# A nanobody against a HotDog ACOT-type protein

The target was a HotDog ACOT-type domain-containing protein from Clostridiales bacterium 38-18, possibly just one domain of it: MLKTSRLIKSEDLNHHGTLFAGRMAEWFVEASFGAAAVAVKNPDQIVCLKVHGLEFRRPAKKGDLIELTAQIANHGRTSITVHCDAKSAISHEPYVSGFITFVNVDEMGNKQPHNLEISYETEELKRLNLEAKALK

The starting binder was a 113-residue nanobody (VHH): QVQLVESGGGLVQPGRSLRLSCAASGYLIFALVMAWYRQAPGKQRELVASIQFGDRTRYADSVKGRFTISRDNGKNTVYLQMNSLKPEDTAVYYCNVRFLDYWGQGTQVTVSS

Computed backbone of the complex, before any changes:
């Protein structure tokens, strides 16, 4: 599990005064990448394979404090699927959630086994694991 | 449906430069691993350069210091700047989304006197 905090500033806003969807997507990928990279203990081994979509629930506004929570929800031999959830750090109201799949690679950028031992033991992780396994 | 269109190839003299472009449509590429491959006649396709999220890059040894991969996420486009071109760089250059088997049709680069 990796947690990241972001304060929404004027530079992050679109012309409607809400957070750019592109900026949220960048933070989402960055936080999710961090969870995978920490697990393999090497950011050079992790590359993004697929963003499975982002479910936007509400806009973020200037001055909002967002907490992104990223955790591994599924894995294959070379792949790591991360769930990321962005909520208000204060009210816990949801902004965005989604899944991203990364792959473990060698120095040449070719897929290689990560050999992680990951269990999904909490009720939350069991639910996320089932959702992640249903992804195409 | 993802479509990749390469452009910018041509015939140039050794020592000159070319800039290849790969415009992507149907999917946003900012998070993906984008790559340039090349294939010369009678040879296998080889990786030339790749760029991933955070703009980390990788290069084949034969092009290091001469070629630069970059991208413009606003235009959903990947570039390959090819400097100090040599006859051995002659090939069809392909844009690719790594691991997802999405390929462009290729653009010919010919380096000859």
């Amino acid at each position: 599990m990796l947690k990241t905090s972001r304060l929404i500033k004027s530079e992050d806003l679109n012309h409607h005064g809400t957070l750019f969807a592109g900026r949220m997507a960048e933070w989402f990928v960055e936080a999710s990448f961090g969870a995978a990279a920490v697990a393999v203990k090497n950011p050079d081994q992790i590359v993004c394979l697929k963003v499975h979509g982002l479910e936007f629930r509400r806009p973020a506004k200037k001055g909002d404090l967002i907490e992104l929570t990223a955790q591994i929800a599924n894995h294959g031999r070379t792949s790591i699927t991360v769930h990321c959830d962005a909520k208000s750090a204060i009210s816990h109201e949801p902004y965005v959630s989604g899944f991203i799949t990364f792959v473990n690679v060698d120095e040449m950028g070719n897929k290689q086994p990560h050999n992680l031992e990951i269990s999904y033991e909490t009720e939350e992780l069991k639910r996320l694991n089932l959702e992640a396994k249903a992804l195409k | 449906q993802v479509q990749l269109v390469e452009s910018g190839g041509g015939l140039v003299q050794p020592g000159r430069s070319l800039r290849l472009s790969c415009a992507a449509s149907g999917y946003l590429i900012f998070a993906l691993v984008m790559a340039w491959y090349r294939q010369a006649p009678g040879k296998q396709r080889e990786l030339v350069a790749s760029i991933q999220f955070g703009d980390r890059t990788r290069y084949a040894d034969s092009v290091k210091g001469r070629f630069t991969i970059s991208r413009d996420n606003g235009k959903n486009t990947v570039y390959l700047q090819m400097n100090s071109l040599k006859p051995e760089d002659t090939a069809v250059y392909y844009c690719n989304v790594r691991f997802l088997d999405y390929w462009g049709q290729g653009t010919q680069v010919t380096v000859s006197s």

The site combined a target helix carrying A25, E26, V29 and E30, a stretch running from D44 into the strand I46 to V51, and a region from V103 to K111. The binder's CDR1 lay against the helix and strand, CDR2 reached the helix, D44, I46, V47 and G109, and CDR3 covered L49 and the region around G109. Numbering is sequential along each chain and follows no antibody scheme.

All structures and outcomes here were computed, and none was measured in an experiment. Each design was built on the best one so far, called the reference, and compared with it.

## CDR1 and CDR2 around target D44 and V47

The first design combined V33->Y in CDR1 with R56->H in CDR2. V33 had rested on target V47, and R56 had formed a salt bridge with target D44. Carrying both, the binder was predicted to bind better, and it became the reference. Y33 still met V47, and H56 touched D44 without the salt bridge. Binder Q52 gained hydrogen bonds to the backbone of target P43 and D44, and binder F53 reached target F33, while binder F99 left target V103. CDR2 may have settled more snugly, but neither replacement could be credited alone.

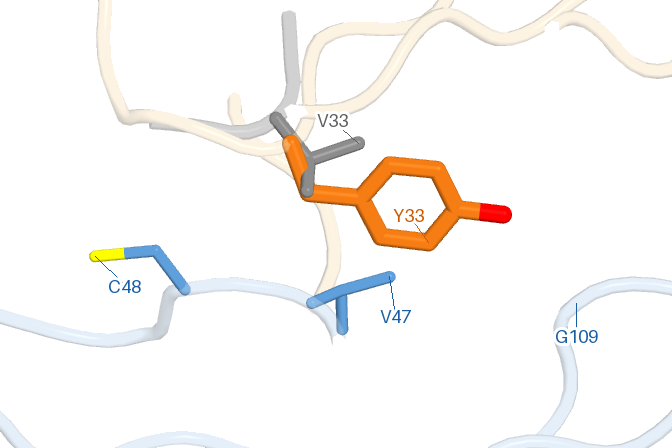
V33->Y near target V47, C48 and G109, with the old side chain gray, the new one orange and target residues blue. Throughout, dashed lines are the polar contacts of just the one model drawn; the text goes by what most predictions agree on, which may be fewer bonds.

Next came R58->F in CDR2. The arginine had hydrogen-bonded to the backbone of target D44 and E107 and lain against M108 and G109. Applied to this binder, the replacement was predicted to be very detrimental, and no reliable complex emerged. A phenyl ring cannot donate hydrogen bonds, so it probably left those two target segments untethered.

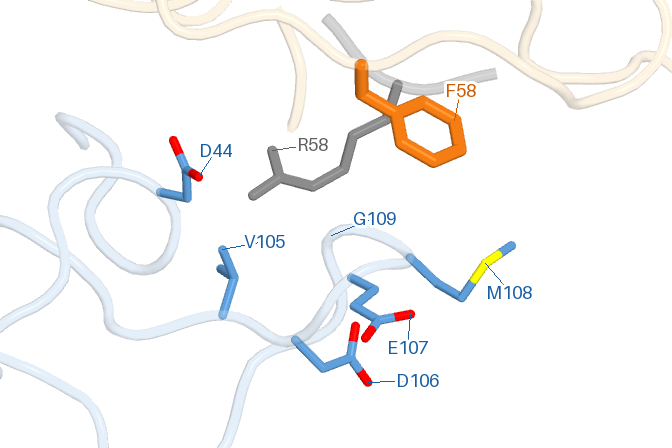
R58->F with target D44 and V105 through G109.

Y33->N put a small amide in place of the binder ring that lay on target V47. Once it was in the sequence, predicted affinity was far lower, with no dependable binding position. Asparagine likely offered the valine too little nonpolar surface.

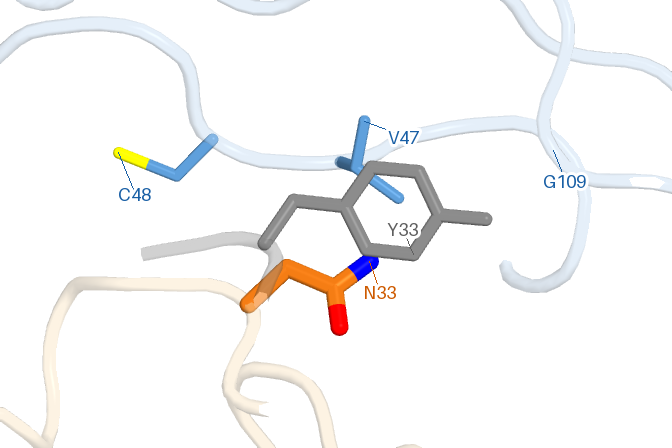
Y33->N beside target V47, C48 and G109.

Y33->D was then paired with Q52->M. Both old residues had touched target V47, and Q52 had also hydrogen-bonded to the backbone of P43, D44 and I46. Carrying the pair, the binder was expected to bind much worse, and its placement was uncertain. Methionine lacks glutamine's amide and aspartate brought charge to a nonpolar contact, so either could have been responsible.

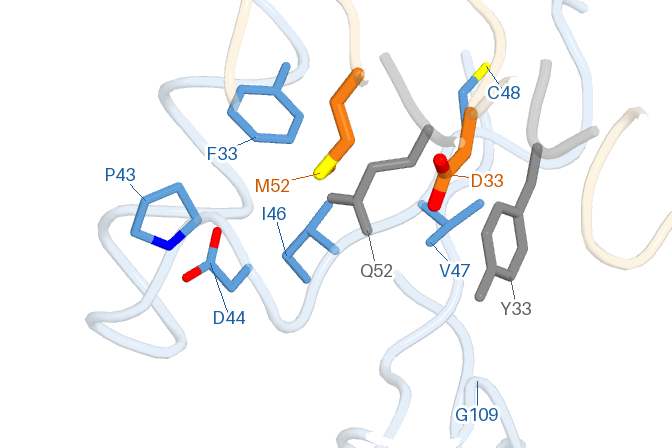
Q52->M and Y33->D among target F33, P43, D44, I46, V47, C48 and G109.

Y33->E exchanged the same ring over target V47 for a longer acid. Applied to the reference, it was predicted to harm binding severely, and no convincing arrangement was found. Shielding a carboxylate from water next to a valine was probably too costly.

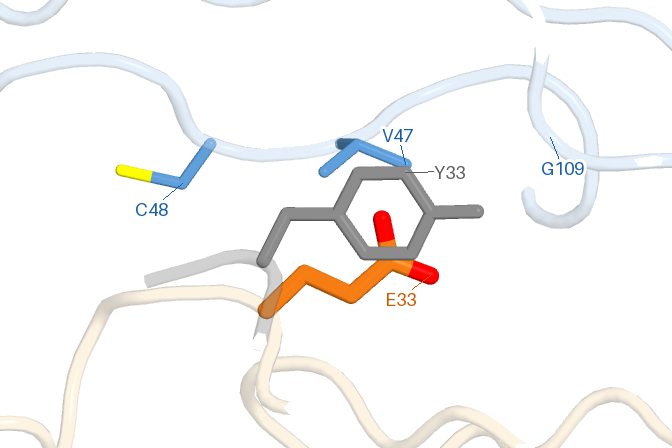
Y33->E near target V47, C48 and G109.

R58->H changed the binder arginine that linked the backbones of target D44 and E107. With histidine in place, computed affinity fell sharply and the binder could not be placed with confidence. Histidine can donate hydrogen bonds, but it presumably lacked the reach to span both segments.

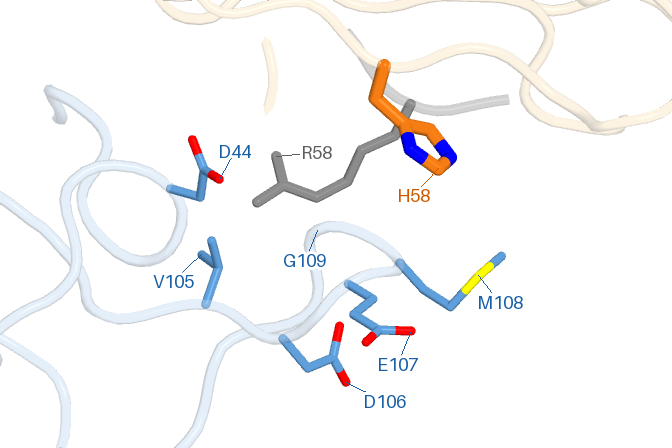
R58->H facing target D44, E107, M108, G109 and nearby residues.

Another design joined F53->W and R58->K in CDR2. F53 had nestled against target V29, E30 and F33, while R58 had bridged D44 and E107. Carrying these, the binder was predicted to bind far more weakly, without a trustworthy pose. Lysine keeps the charge but lacks arginine's broad, flat array of donors, and tryptophan may have crowded the helix. The two effects could not be separated.

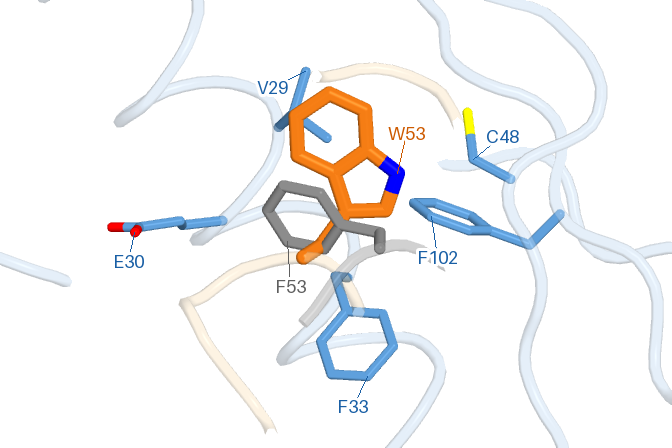
F53->W with target V29, E30, F33, C48 and F102.

Y33->D was also tried alone, again replacing the binder's ring on target V47. It was predicted to be strongly detrimental, leaving no credible complex. Aspartate therefore sufficed for a large loss without Q52->M, consistent with this position needing nonpolar surface.

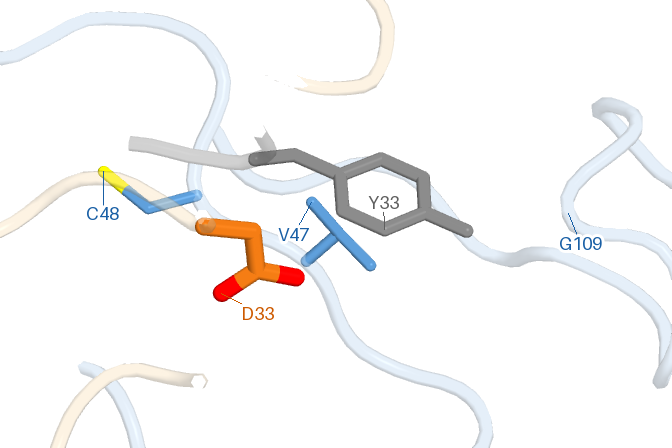
Y33->D next to target V47, C48 and G109.

## CDR1 and CDR2 along the target's helix and strand

L32->M altered a CDR1 residue that had only grazed target C48 and L49. Once it was in the sequence, predicted affinity was higher, and this design became the reference. M32 made real contact with L49. Binder L28 also gained contact with target V51, while binder Y27 lost its hydrogen bond to that residue's backbone. The flexible, unbranched methionine probably reached a surface that leucine could not fit closely.

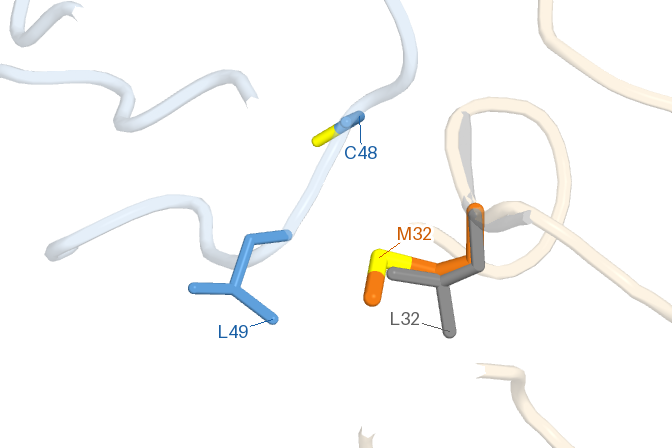
L32->M alongside target C48 and L49.

Y33->P came together with H56->R, which restored the starting residue at 56. Y33 had covered target V47, and H56 had touched target D44. Carrying both, the binder was modelled as binding much worse, with no reliable orientation. Proline was the likelier cause, since it can distort the backbone and the starting design had accommodated arginine, but it was not tested alone.

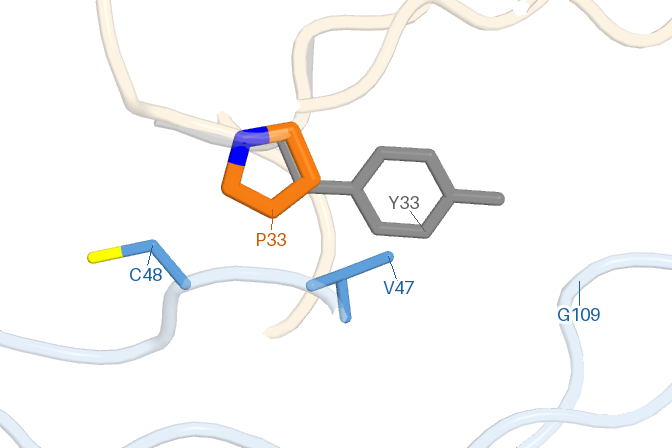
Y33->P laid onto the earlier design's pose, with target V47, C48 and G109.

Y33->I and R58->D changed the binder's contact with target V47 and its bridge between target D44 and E107. Applied together, they were predicted to be highly detrimental, and the complex was left unresolved. Aspartate cannot donate arginine's hydrogen bonds and might be repelled by this acidic patch. Because other changes at 58 had been so costly, the result said little about isoleucine at 33.

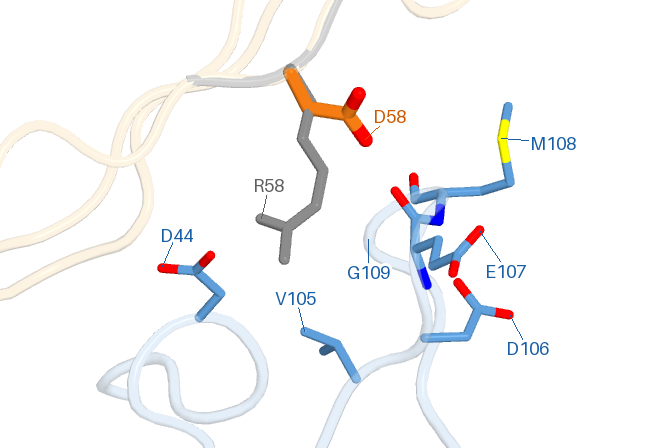
R58->D laid onto the earlier design's pose, near target D44 and V105 through G109.

F30->A trimmed a CDR1 ring that had leaned on target E26 and V29. With alanine there, expected affinity was far lower and no well-defined binding mode remained. A methyl group probably could not replace the ring's broad cover of the helix.

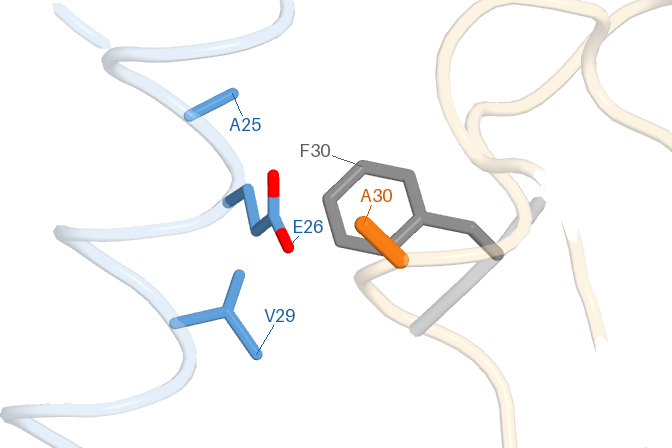
F30->A against target A25, E26 and V29.

A31->M was combined with H56->R. Binder A31 had touched target V29, and binder H56 had touched D44. Carrying the two, the binder was predicted to bind worse than the reference. M31 reached V29, C48 and V51, and R56 restored the salt bridge to D44, but binder L28 lost its contact with V51. Methionine may have displaced that leucine, although the new contacts did not clearly explain the loss and neither replacement was isolated.

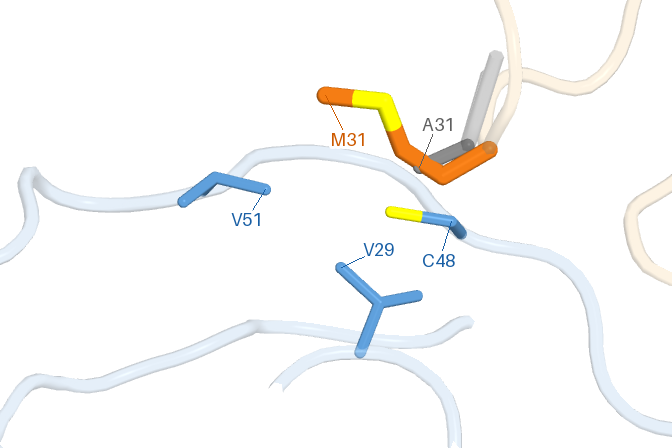
A31->M among target V29, C48 and V51.

## The CDR3 side and the neighbouring loops

R98->H changed a CDR3 arginine that had hydrogen-bonded to target N110 and the backbone of G109. Applied to this binder, it was predicted to weaken binding greatly, and no dependable pose was obtained. As at position 58, histidine was probably too short to reach the target loop.

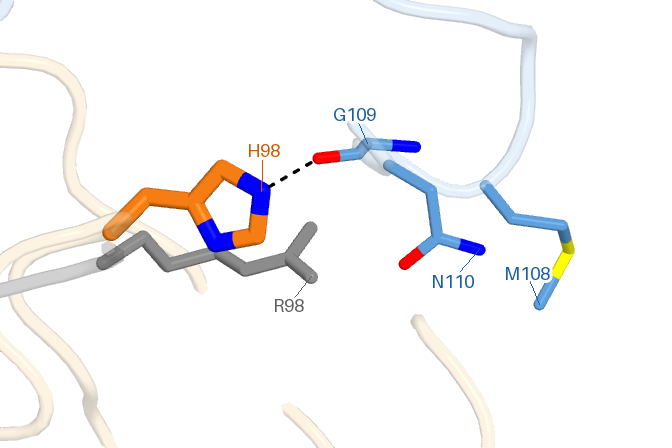
R98->H near target M108, G109 and N110.

In CDR1 and CDR2, A31->I was paired with Q52->M. A31 had sat against target V29, while Q52 had touched V47 and bonded to the backbone of P43, D44 and I46. Once both were present, computed affinity was much lower and the binder's position was doubtful. Branched isoleucine may have been too bulky, and methionine could not keep the hydrogen bonds. Either might account for the result.

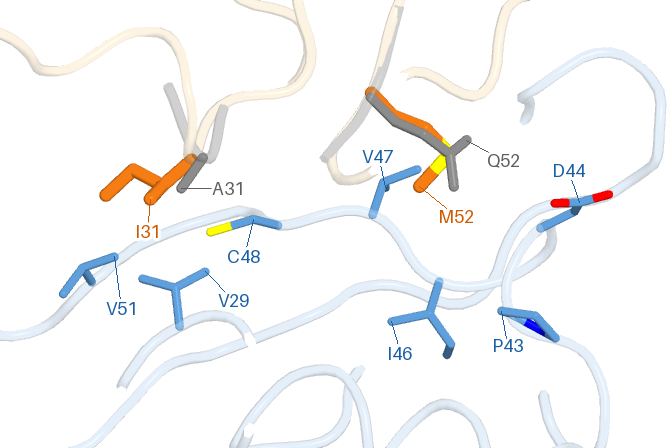
Q52->M and A31->I laid onto the earlier design's pose, with target V29, P43, D44, I46, V47, C48 and V51.

L100->Q replaced a CDR3 leucine that had rested on target L49. Carrying it, the binder was predicted to bind better, and the design became the reference. Q100 hydrogen-bonded to the backbone of L49. Binder L28 gained contact with target A25, while binder R98 lost its bond to target N110. The amide likely satisfied an exposed backbone group on the strand, which leucine could not do.

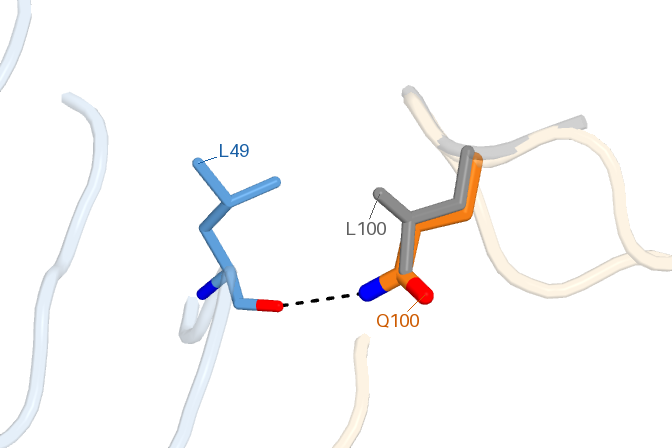
L100->Q beside target L49.

L28->Y in CDR1 was tried with F99->W in CDR3. L28 had contacted target A25, V51 and L54, and F99 had lain on target V105 and K111. Applied together, they were predicted to be very detrimental. W99 added contacts with V47 and V103, but Y28 held no steady contact with the target. Binder Y27 also lost its contacts with V51 and G53 and its hydrogen bond to the L54 backbone. Tyrosine may have fitted poorly and lifted this end of CDR1, though tryptophan could also have shifted the binder.

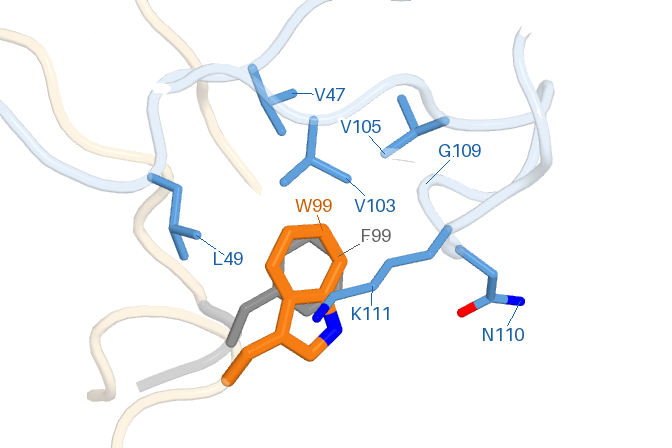
F99->W with target V47, L49, V103, V105, G109, N110 and K111.

## The interface as a whole

The best design carried L32->M, V33->Y, R56->H and L100->Q. It had a confidently modelled interface and was predicted to bind far better than the starting nanobody.

Its sequence was: QVQLVESGGGLVQPGRSLRLSCAASGYLIFAMYMAWYRQAPGKQRELVASIQFGDHTRYADSVKGRFTISRDNGKNTVYLQMNSLKPEDTAVYYCNVRFQDYWGQGTQVTVSS

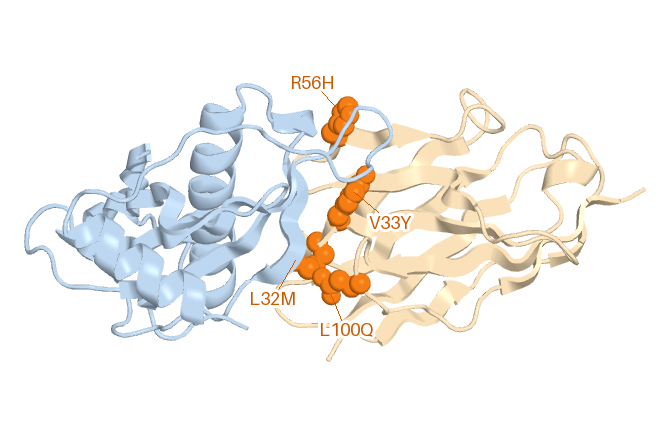
The whole final complex, with the target pale blue, the binder pale orange and side chains that differ from the start as orange spheres.

The predictions favored long hydrogen-bonding side chains directed at the target's backbone. Binder R58 linked D44 and E107, R98 held G109, and Q100 met L49. Q52 bonded to P43, D44 and I46, although it was never replaced alone. A salt bridge from binder position 56 to target D44 appeared dispensable.

Around these bonds, the predictions favored well-fitted nonpolar surface. That meant binder F30 and F53 on the helix around V29, Y33 on V47, and a flexible M32 by the strand, where it finally rested on C48. Binder Y27 and L28 covered the area around V51 and L54, and F99 lay on V105 and K111.

The replacements to avoid, by these predictions, were acids or a small amide at binder position 33, shorter side chains in place of R58 or R98, and loss of the ring at 30. Extra bulk at 28, 31, 53 or 99 also looked unpromising, even where it added contacts, though that evidence came only from paired replacements.